The starting design is a nanobody (VHH) modelled against a glutaredoxin domain-containing protein from Amphibacillus. It lays its CDR3 along a strand of the target, while CDR1 and CDR2 reach the surrounding loops and a neighbouring helix.

Target sequence: MSDEVITVYTSDDCIESQQMIRYLDELGIVYIEKSVSEDRRNLKQLQAKNIYSTPALIYGDKIVLGFLKDKIDRLIKKA

Starting nanobody: QVQLQESGGGLVQAGGSLTLSCAVSGLSFSSYNFGWFRQAPGKEREFVAAIRRLLRTTYYTDSVKGRFTISRDNAKNTVFLQMNSLKPEDTAVYYCAASREFISKLYNLPQLYDYWGQGTQVTVSS

All structures and binding outcomes described here come from computation, and none from experiment. Residues are numbered sequentially along each chain, not by an antibody scheme, and every substitution is in the nanobody.

In CDR3, the backbones of Phe102 and Ser104 hydrogen-bond to those of target Glu33 and Tyr31, much as strands pair in a β-sheet. Nearby, the nanobody's Glu101 and Ile103 lie against target Ile32, and its Arg100 forms a salt bridge with target Asp39. CDR2 presents Arg52 and Arg53 to the target's acidic Asp12, Asp25 and Glu33, and rests Leu54 and Leu55 on the helix. From CDR1, Ser31 hydrogen-bonds to target Glu38.

Round 1 makes Ser104→Trp in CDR3, and the design ranks far worse than the start. The serine lies against target Tyr31, and its hydroxyl hydrogen-bonds to the backbone of target Ile29 and Tyr31. With tryptophan, the nanobody cannot be placed reliably. A large indole probably has trouble fitting so close to the target's main chain, and it cannot reproduce the hydroxyl's bonds.

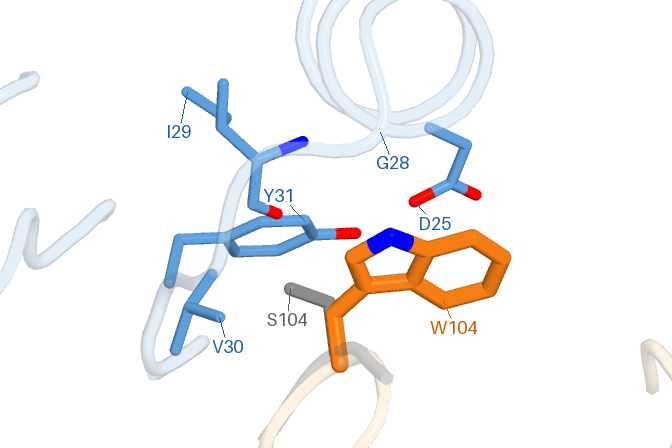
Ser104→Trp, with the old side chain in gray, the new one in orange, and target residues including Ile29 and Tyr31 in blue. Throughout, dashed lines are the polar contacts of just the one model drawn; the text goes by what most predictions agree on, which may be fewer bonds.

Round 2 tries Ser104→Val, which is expected to reduce affinity sharply. No dependable model of the complex emerges here either. Valine is much smaller than tryptophan but also lacks a hydroxyl, which suggests that the lost hydrogen bonds matter as well as bulk.

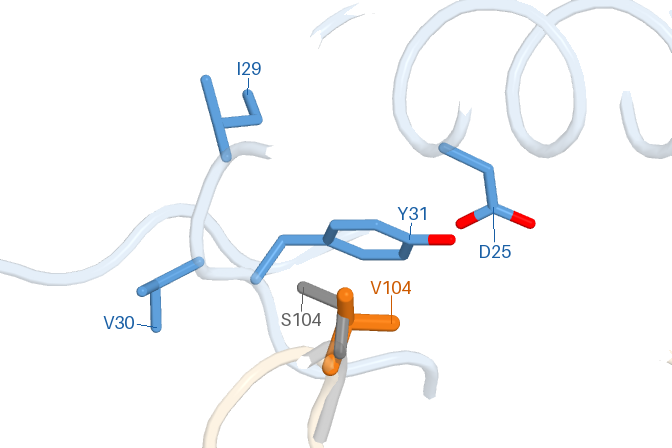
Ser104→Val beside target Asp25, Ile29, Val30 and Tyr31.

In round 3, Ser31→Ile in CDR1 ranks better than the start. The serine's hydrogen bond to target Glu38 is gone, but isoleucine lies against both Glu38 and Asp39 of that loop. Elsewhere, nanobody Arg100 gains contact with target Arg41, and nanobody Leu55 loses touch with target Arg22. Even acidic residues have carbon atoms for a nonpolar group to cover, and this wider contact may be worth more than a hydrogen bond that competes with water. Ile31 is carried forward.

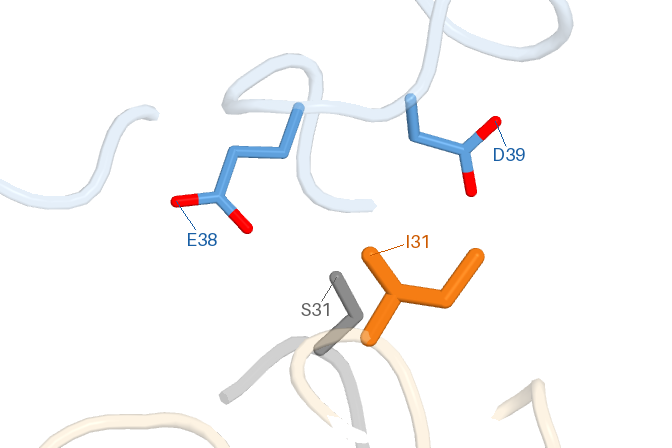
Ser31→Ile next to target Glu38 and Asp39.

Round 4 brings Arg100→Ser in CDR3 and ranks far worse than the best design so far. The arginine forms a salt bridge with target Asp39 and leans on target Arg41, despite their shared positive charge. The serine variant has no trustworthy placement. Any relief from repulsion seems to be outweighed by the loss of the arginine's reach and charge pairing.

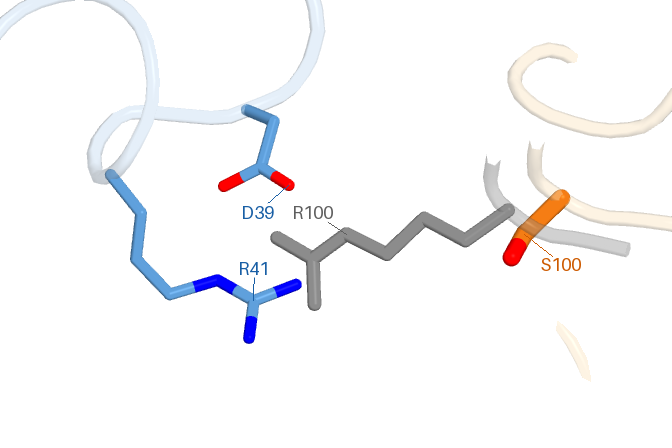
Arg100→Ser with target Asp39 and Arg41.

With Arg100→Asn in round 5, predicted affinity again falls steeply. The binding arrangement is too uncertain to show new contacts. Asparagine can hydrogen-bond, but it is short and neutral, so polarity alone appears not to replace the salt bridge to target Asp39.

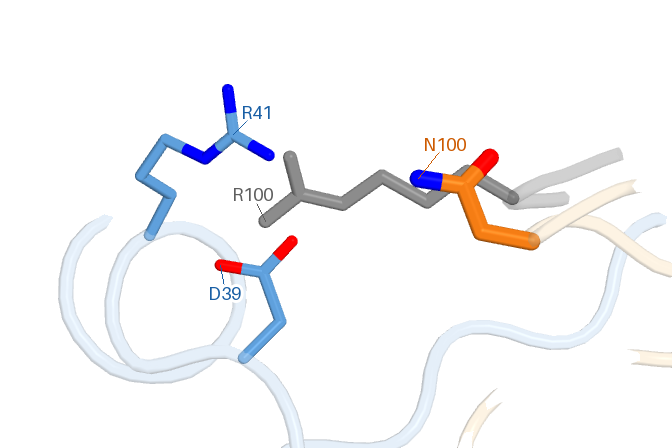
Arg100→Asn with target Asp39 and Arg41.

Round 6 tests Ile31→Lys, and the result ranks far worse. A positive charge might seem a natural partner for target Glu38 and Asp39, which the isoleucine covers, yet the variant finds no clear position on the target. Perhaps a compact, branched shape suits this spot better than a long, flexible chain that is costly to strip of water.

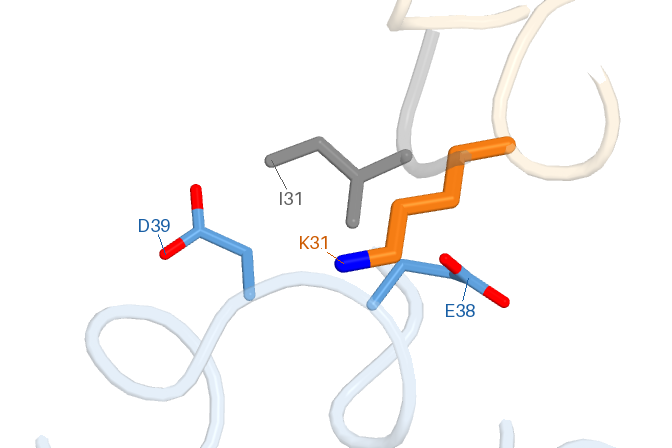
Ile31→Lys near target Glu38 and Asp39.

Round 7 combines Glu101→Gln/Ile103→Tyr/Ser104→Leu, a set expected to reduce affinity greatly. Beforehand, these residues meet target Lys34, Ile32 and the Ile29–Tyr31 stretch, respectively. Afterward, the complex cannot be modelled with confidence. Losing the serine hydroxyl is a plausible cause given the earlier rounds, but the effects of the three substitutions cannot be separated.

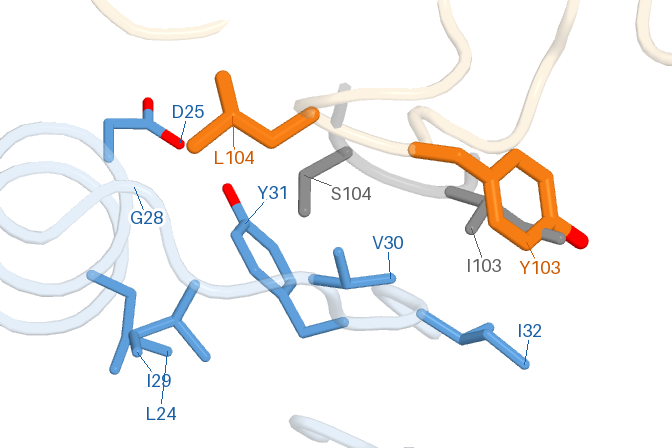
Ile103→Tyr/Ser104→Leu alongside target residues including Ile29, Val30, Tyr31 and Ile32.

In round 8, Leu55→Trp in CDR2 ranks worse. Leucine rests against Gln18 on the target helix, whereas the tryptophan variant has no reliable placement. The larger ring may be hard to accommodate there, although no new contacts are available to confirm this.

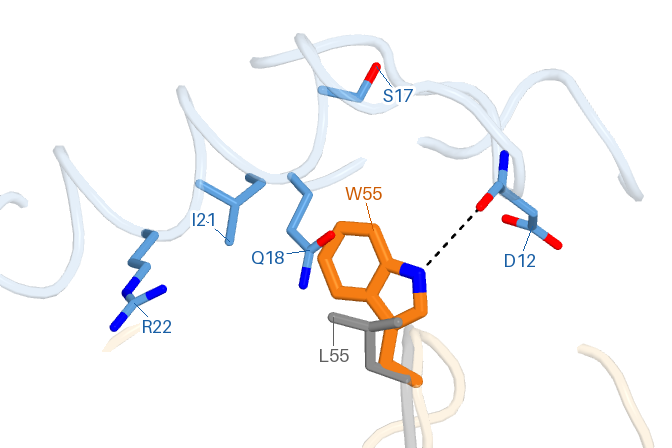
Leu55→Trp near target Gln18, Ile21 and Arg22.

Round 9 makes Ile103→Val, which is expected to enhance affinity. Isoleucine sits against target Ile32, while valine, one carbon smaller, only grazes target Val30, Tyr31 and Ile32. Nanobody Glu101 meanwhile gains contact with target Ile32. The contacts do not fully explain the improvement, but a smaller side chain may let CDR3 settle more comfortably along the strand. The best design so far now carries Ile31 and Val103.

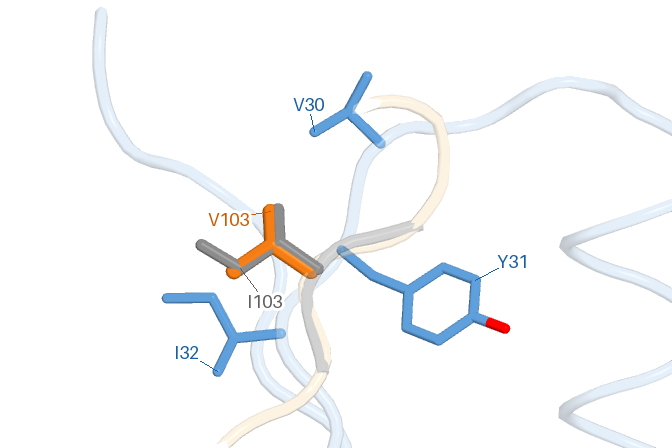
Ile103→Val beside target Val30, Tyr31 and Ile32.

Round 10 applies Ile31→Glu/Leu54→Arg/Arg100→Ser and ranks far worse. No convincing complex is obtained, so only the old contacts offer clues. Glutamate brings a negative charge toward target Glu38 and Asp39, arginine replaces a leucine lying on target Ile21 and Glu33, and serine removes the salt bridge to target Asp39. Arg100→Ser is already damaging alone in round 4, and what the other two add is unknown.

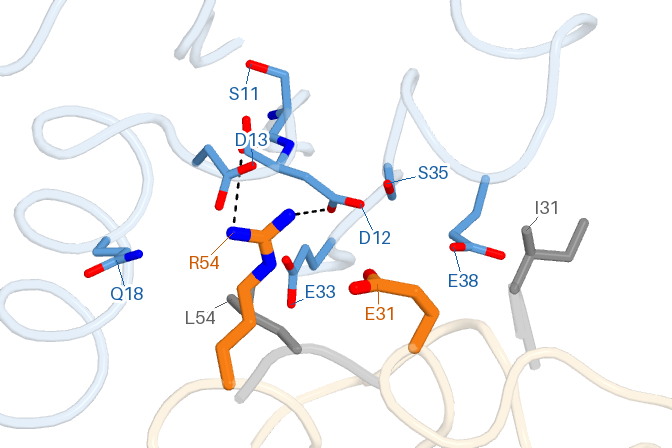
Ile31→Glu/Leu54→Arg with target residues including Asp12, Gln18, Glu33 and Glu38.

For Arg100→Ser/Val103→Ile/Gln111→Glu in round 11, the prediction is a large loss of affinity. The variant cannot be positioned with any certainty. It gives up the salt bridge to target Asp39 and reverses the favorable change at position 103, while nanobody Gln111 has no consistent target contact to lose. The result fits the earlier rounds and says little about position 111.

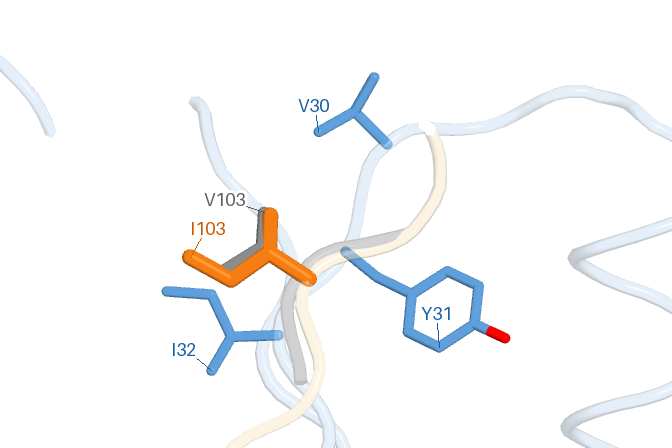
Val103→Ile beside target Val30, Tyr31 and Ile32.

Round 12 reverses a charge in CDR2 with Arg52→Asp, and the design ranks far worse. The arginine forms salt bridges with target Asp25 and Glu33 and a hydrogen bond with target Tyr31. The aspartate variant yields no dependable structure for the complex, probably because a short, negative side chain cannot span those partners and is repelled by the acidic ones.

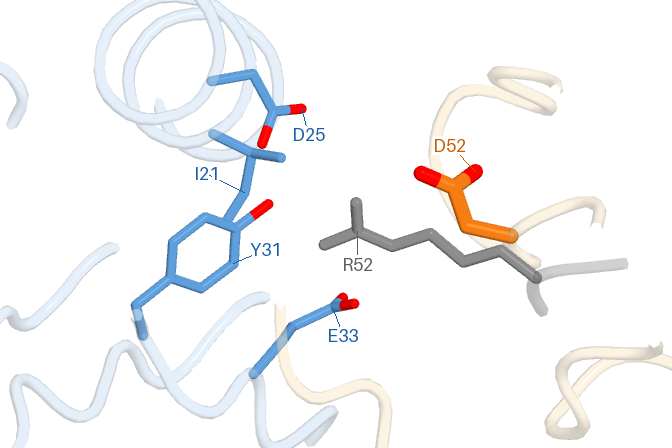
Arg52→Asp among target Ile21, Asp25, Tyr31 and Glu33.

Round 13 repeats Ser104→Val, now alongside Ile31 and Val103, and it again ranks far worse. This time the model can be read. Valine keeps the main-chain hydrogen bond to target Tyr31 and still touches that residue, but the side-chain bonds to the backbone of target Ile29 and Tyr31 are missing. Nanobody Leu54 and Leu55 pick up contacts with target Thr10 and Arg22, respectively, which evidently do not compensate. This points more directly to the hydroxyl.

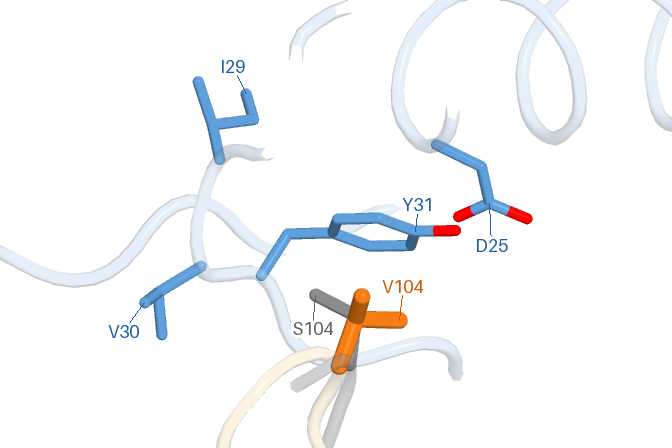
Ser104→Val with target Asp25, Ile29, Val30 and Tyr31.

Ser104→Tyr, in round 14, is expected to reduce affinity substantially. Tyrosine preserves the main-chain bond to target Tyr31, lies against target Asp25, Gly28 and Tyr31, and hydrogen-bonds to the backbone of Asp25. Nanobody Leu106 also reaches target Val30. However, the serine's side-chain bonds are lost. A hydroxyl at the far end of a ring is apparently no substitute for one close to the main chain, even when the residue touches more of the target.

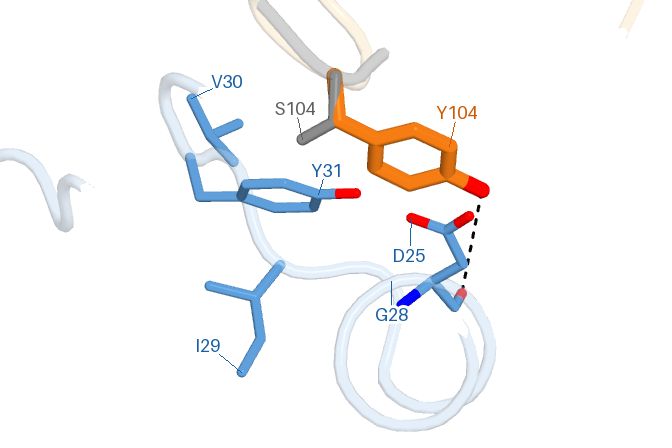
Ser104→Tyr near target Asp25, Gly28, Ile29 and Tyr31.

Round 15 exchanges isomers with Ile31→Leu and ranks worse. Leucine still meets target Glu38 but no longer Asp39. Nanobody Arg100 loses its contact with target Arg41, and nanobody Leu55 regains target Arg22, undoing the shifts of round 3. Since the two side chains are alike in size and hydrophobicity, isoleucine's branch next to the backbone probably gives the better fit.

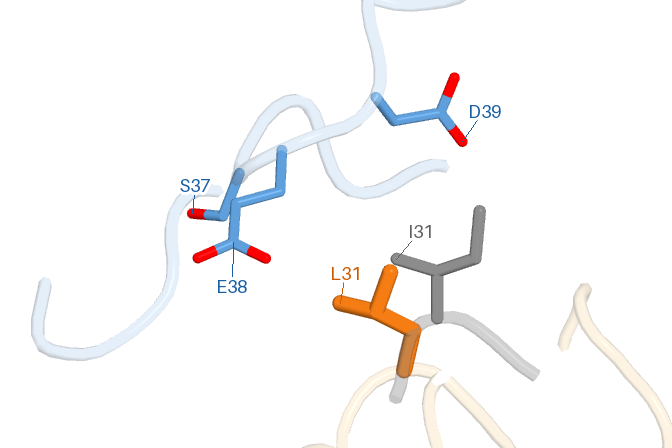
Ile31→Leu beside target Ser37, Glu38 and Asp39.

Round 16 introduces Leu54→His/Lys105→Val/Asn108→Tyr, and together they are expected to enhance affinity. His54 keeps the leucine's contacts with target Ile21 and Glu33 and adds target Gln18, a mixed surface that may suit a flat, polar ring. Val105 touches target Gly28 and Val30, where the lysine in the preceding best design touches only Val30. Nanobody Leu106 also gains contact with target Val30. Position 108 has no consistent contact before or after. No single substitution can take the credit, and all three join the best design so far.

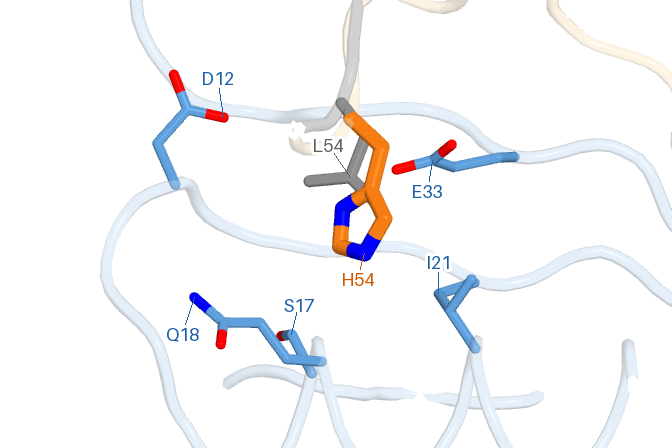
Leu54→His with target residues including Gln18, Ile21 and Glu33.

In round 17, Ser104→Gly ranks worse. Glycine retains only the main-chain bond to target Tyr31. Contacts shift in CDR2 as well: His54 leaves target Gln18 and Ile21 for target Asp12, and Arg53 comes against target Ser35. Glycine adds no bulk, so crowding cannot explain every loss at position 104. The missing serine hydroxyl is the common thread, though added flexibility may also count here.

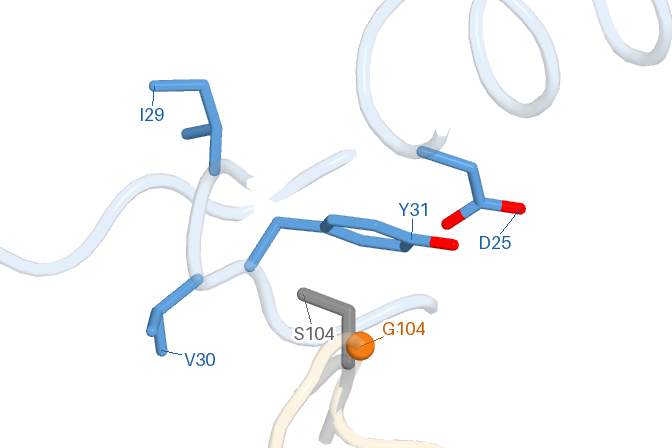
Ser104→Gly next to target Asp25, Ile29, Val30 and Tyr31.

Round 18 makes Phe102→Val, and the ranking is far worse. The phenylalanine's contact with the target is a main-chain hydrogen bond to Glu33, which valine could in principle keep, yet the variant has no reliable placement. The contacts do not explain this. One possibility is that the ring helps hold CDR3 in shape.

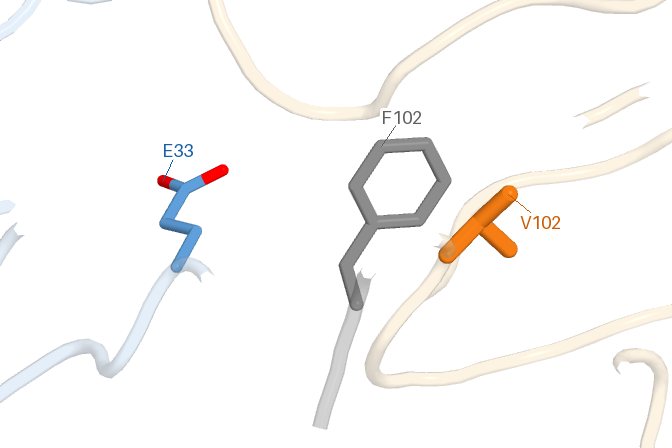
Phe102→Val beside target Glu33.

Round 19 tries Ser99→Ala in CDR3, and predicted affinity is essentially unchanged. Neither residue makes lasting contact with the target, so this hydroxyl appears to contribute little to the interface. The substitution is not carried forward.

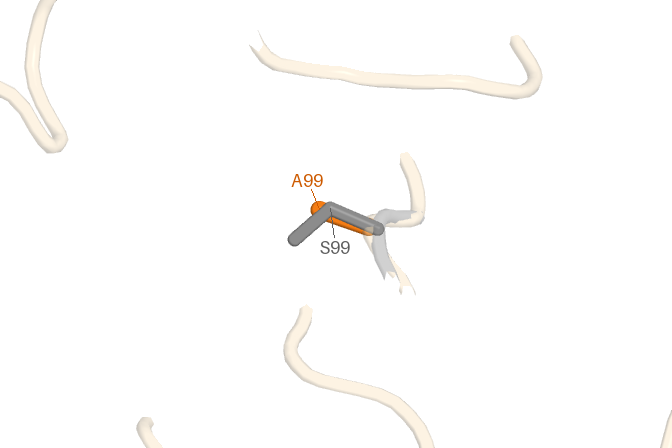
Ser99→Ala, with no target residue close enough to be drawn.

The best design overall comes from round 16 and carries Ser31→Ile/Leu54→His/Ile103→Val/Lys105→Val/Asn108→Tyr. It ranks far better than the start, and its interface is predicted with moderate confidence.

Final nanobody: QVQLQESGGGLVQAGGSLTLSCAVSGLSFSIYNFGWFRQAPGKEREFVAAIRRHLRTTYYTDSVKGRFTISRDNAKNTVFLQMNSLKPEDTAVYYCAASREFVSVLYYLPQLYDYWGQGTQVTVSS

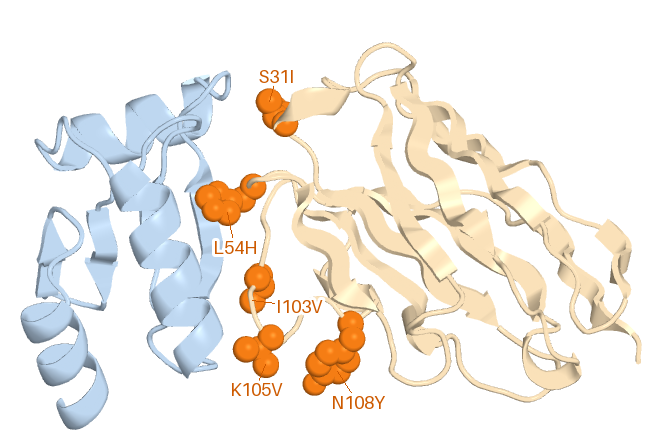
The whole final complex, with the target in pale blue, the nanobody in pale orange, and the side chains that differ from the start as orange spheres.

Against this target, the predictions favor a binder whose CDR3 pairs with the strand at target Tyr31 and Glu33 through the backbones of positions 104 and 102. Serine is preferred at 104, probably because its hydroxyl also bonds to the target backbone, and every replacement tried, larger or smaller, ranks worse. Phenylalanine is strongly preferred to valine at 102. Around this core, the predictions favor arginine at 52, facing target Asp25 and Glu33, and at 100, facing target Asp39. The binder's Arg53 and Glu101 form further salt bridges in the final model, to target Asp12 and Arg41, though neither is tested alone.

The predicted gains come from modest changes in shape: isoleucine at 31 over target Glu38 and Asp39, and the smaller valine at 103. Histidine at 54 against the helix, valine at 105 by target Gly28 and Val30, and tyrosine at 108 are favored as a group. The changes to avoid are a short neutral residue at 100, an acid at 52, tryptophan at 55, lysine or leucine at 31, and giving up the serine at 104, even for a side chain that touches more of the target.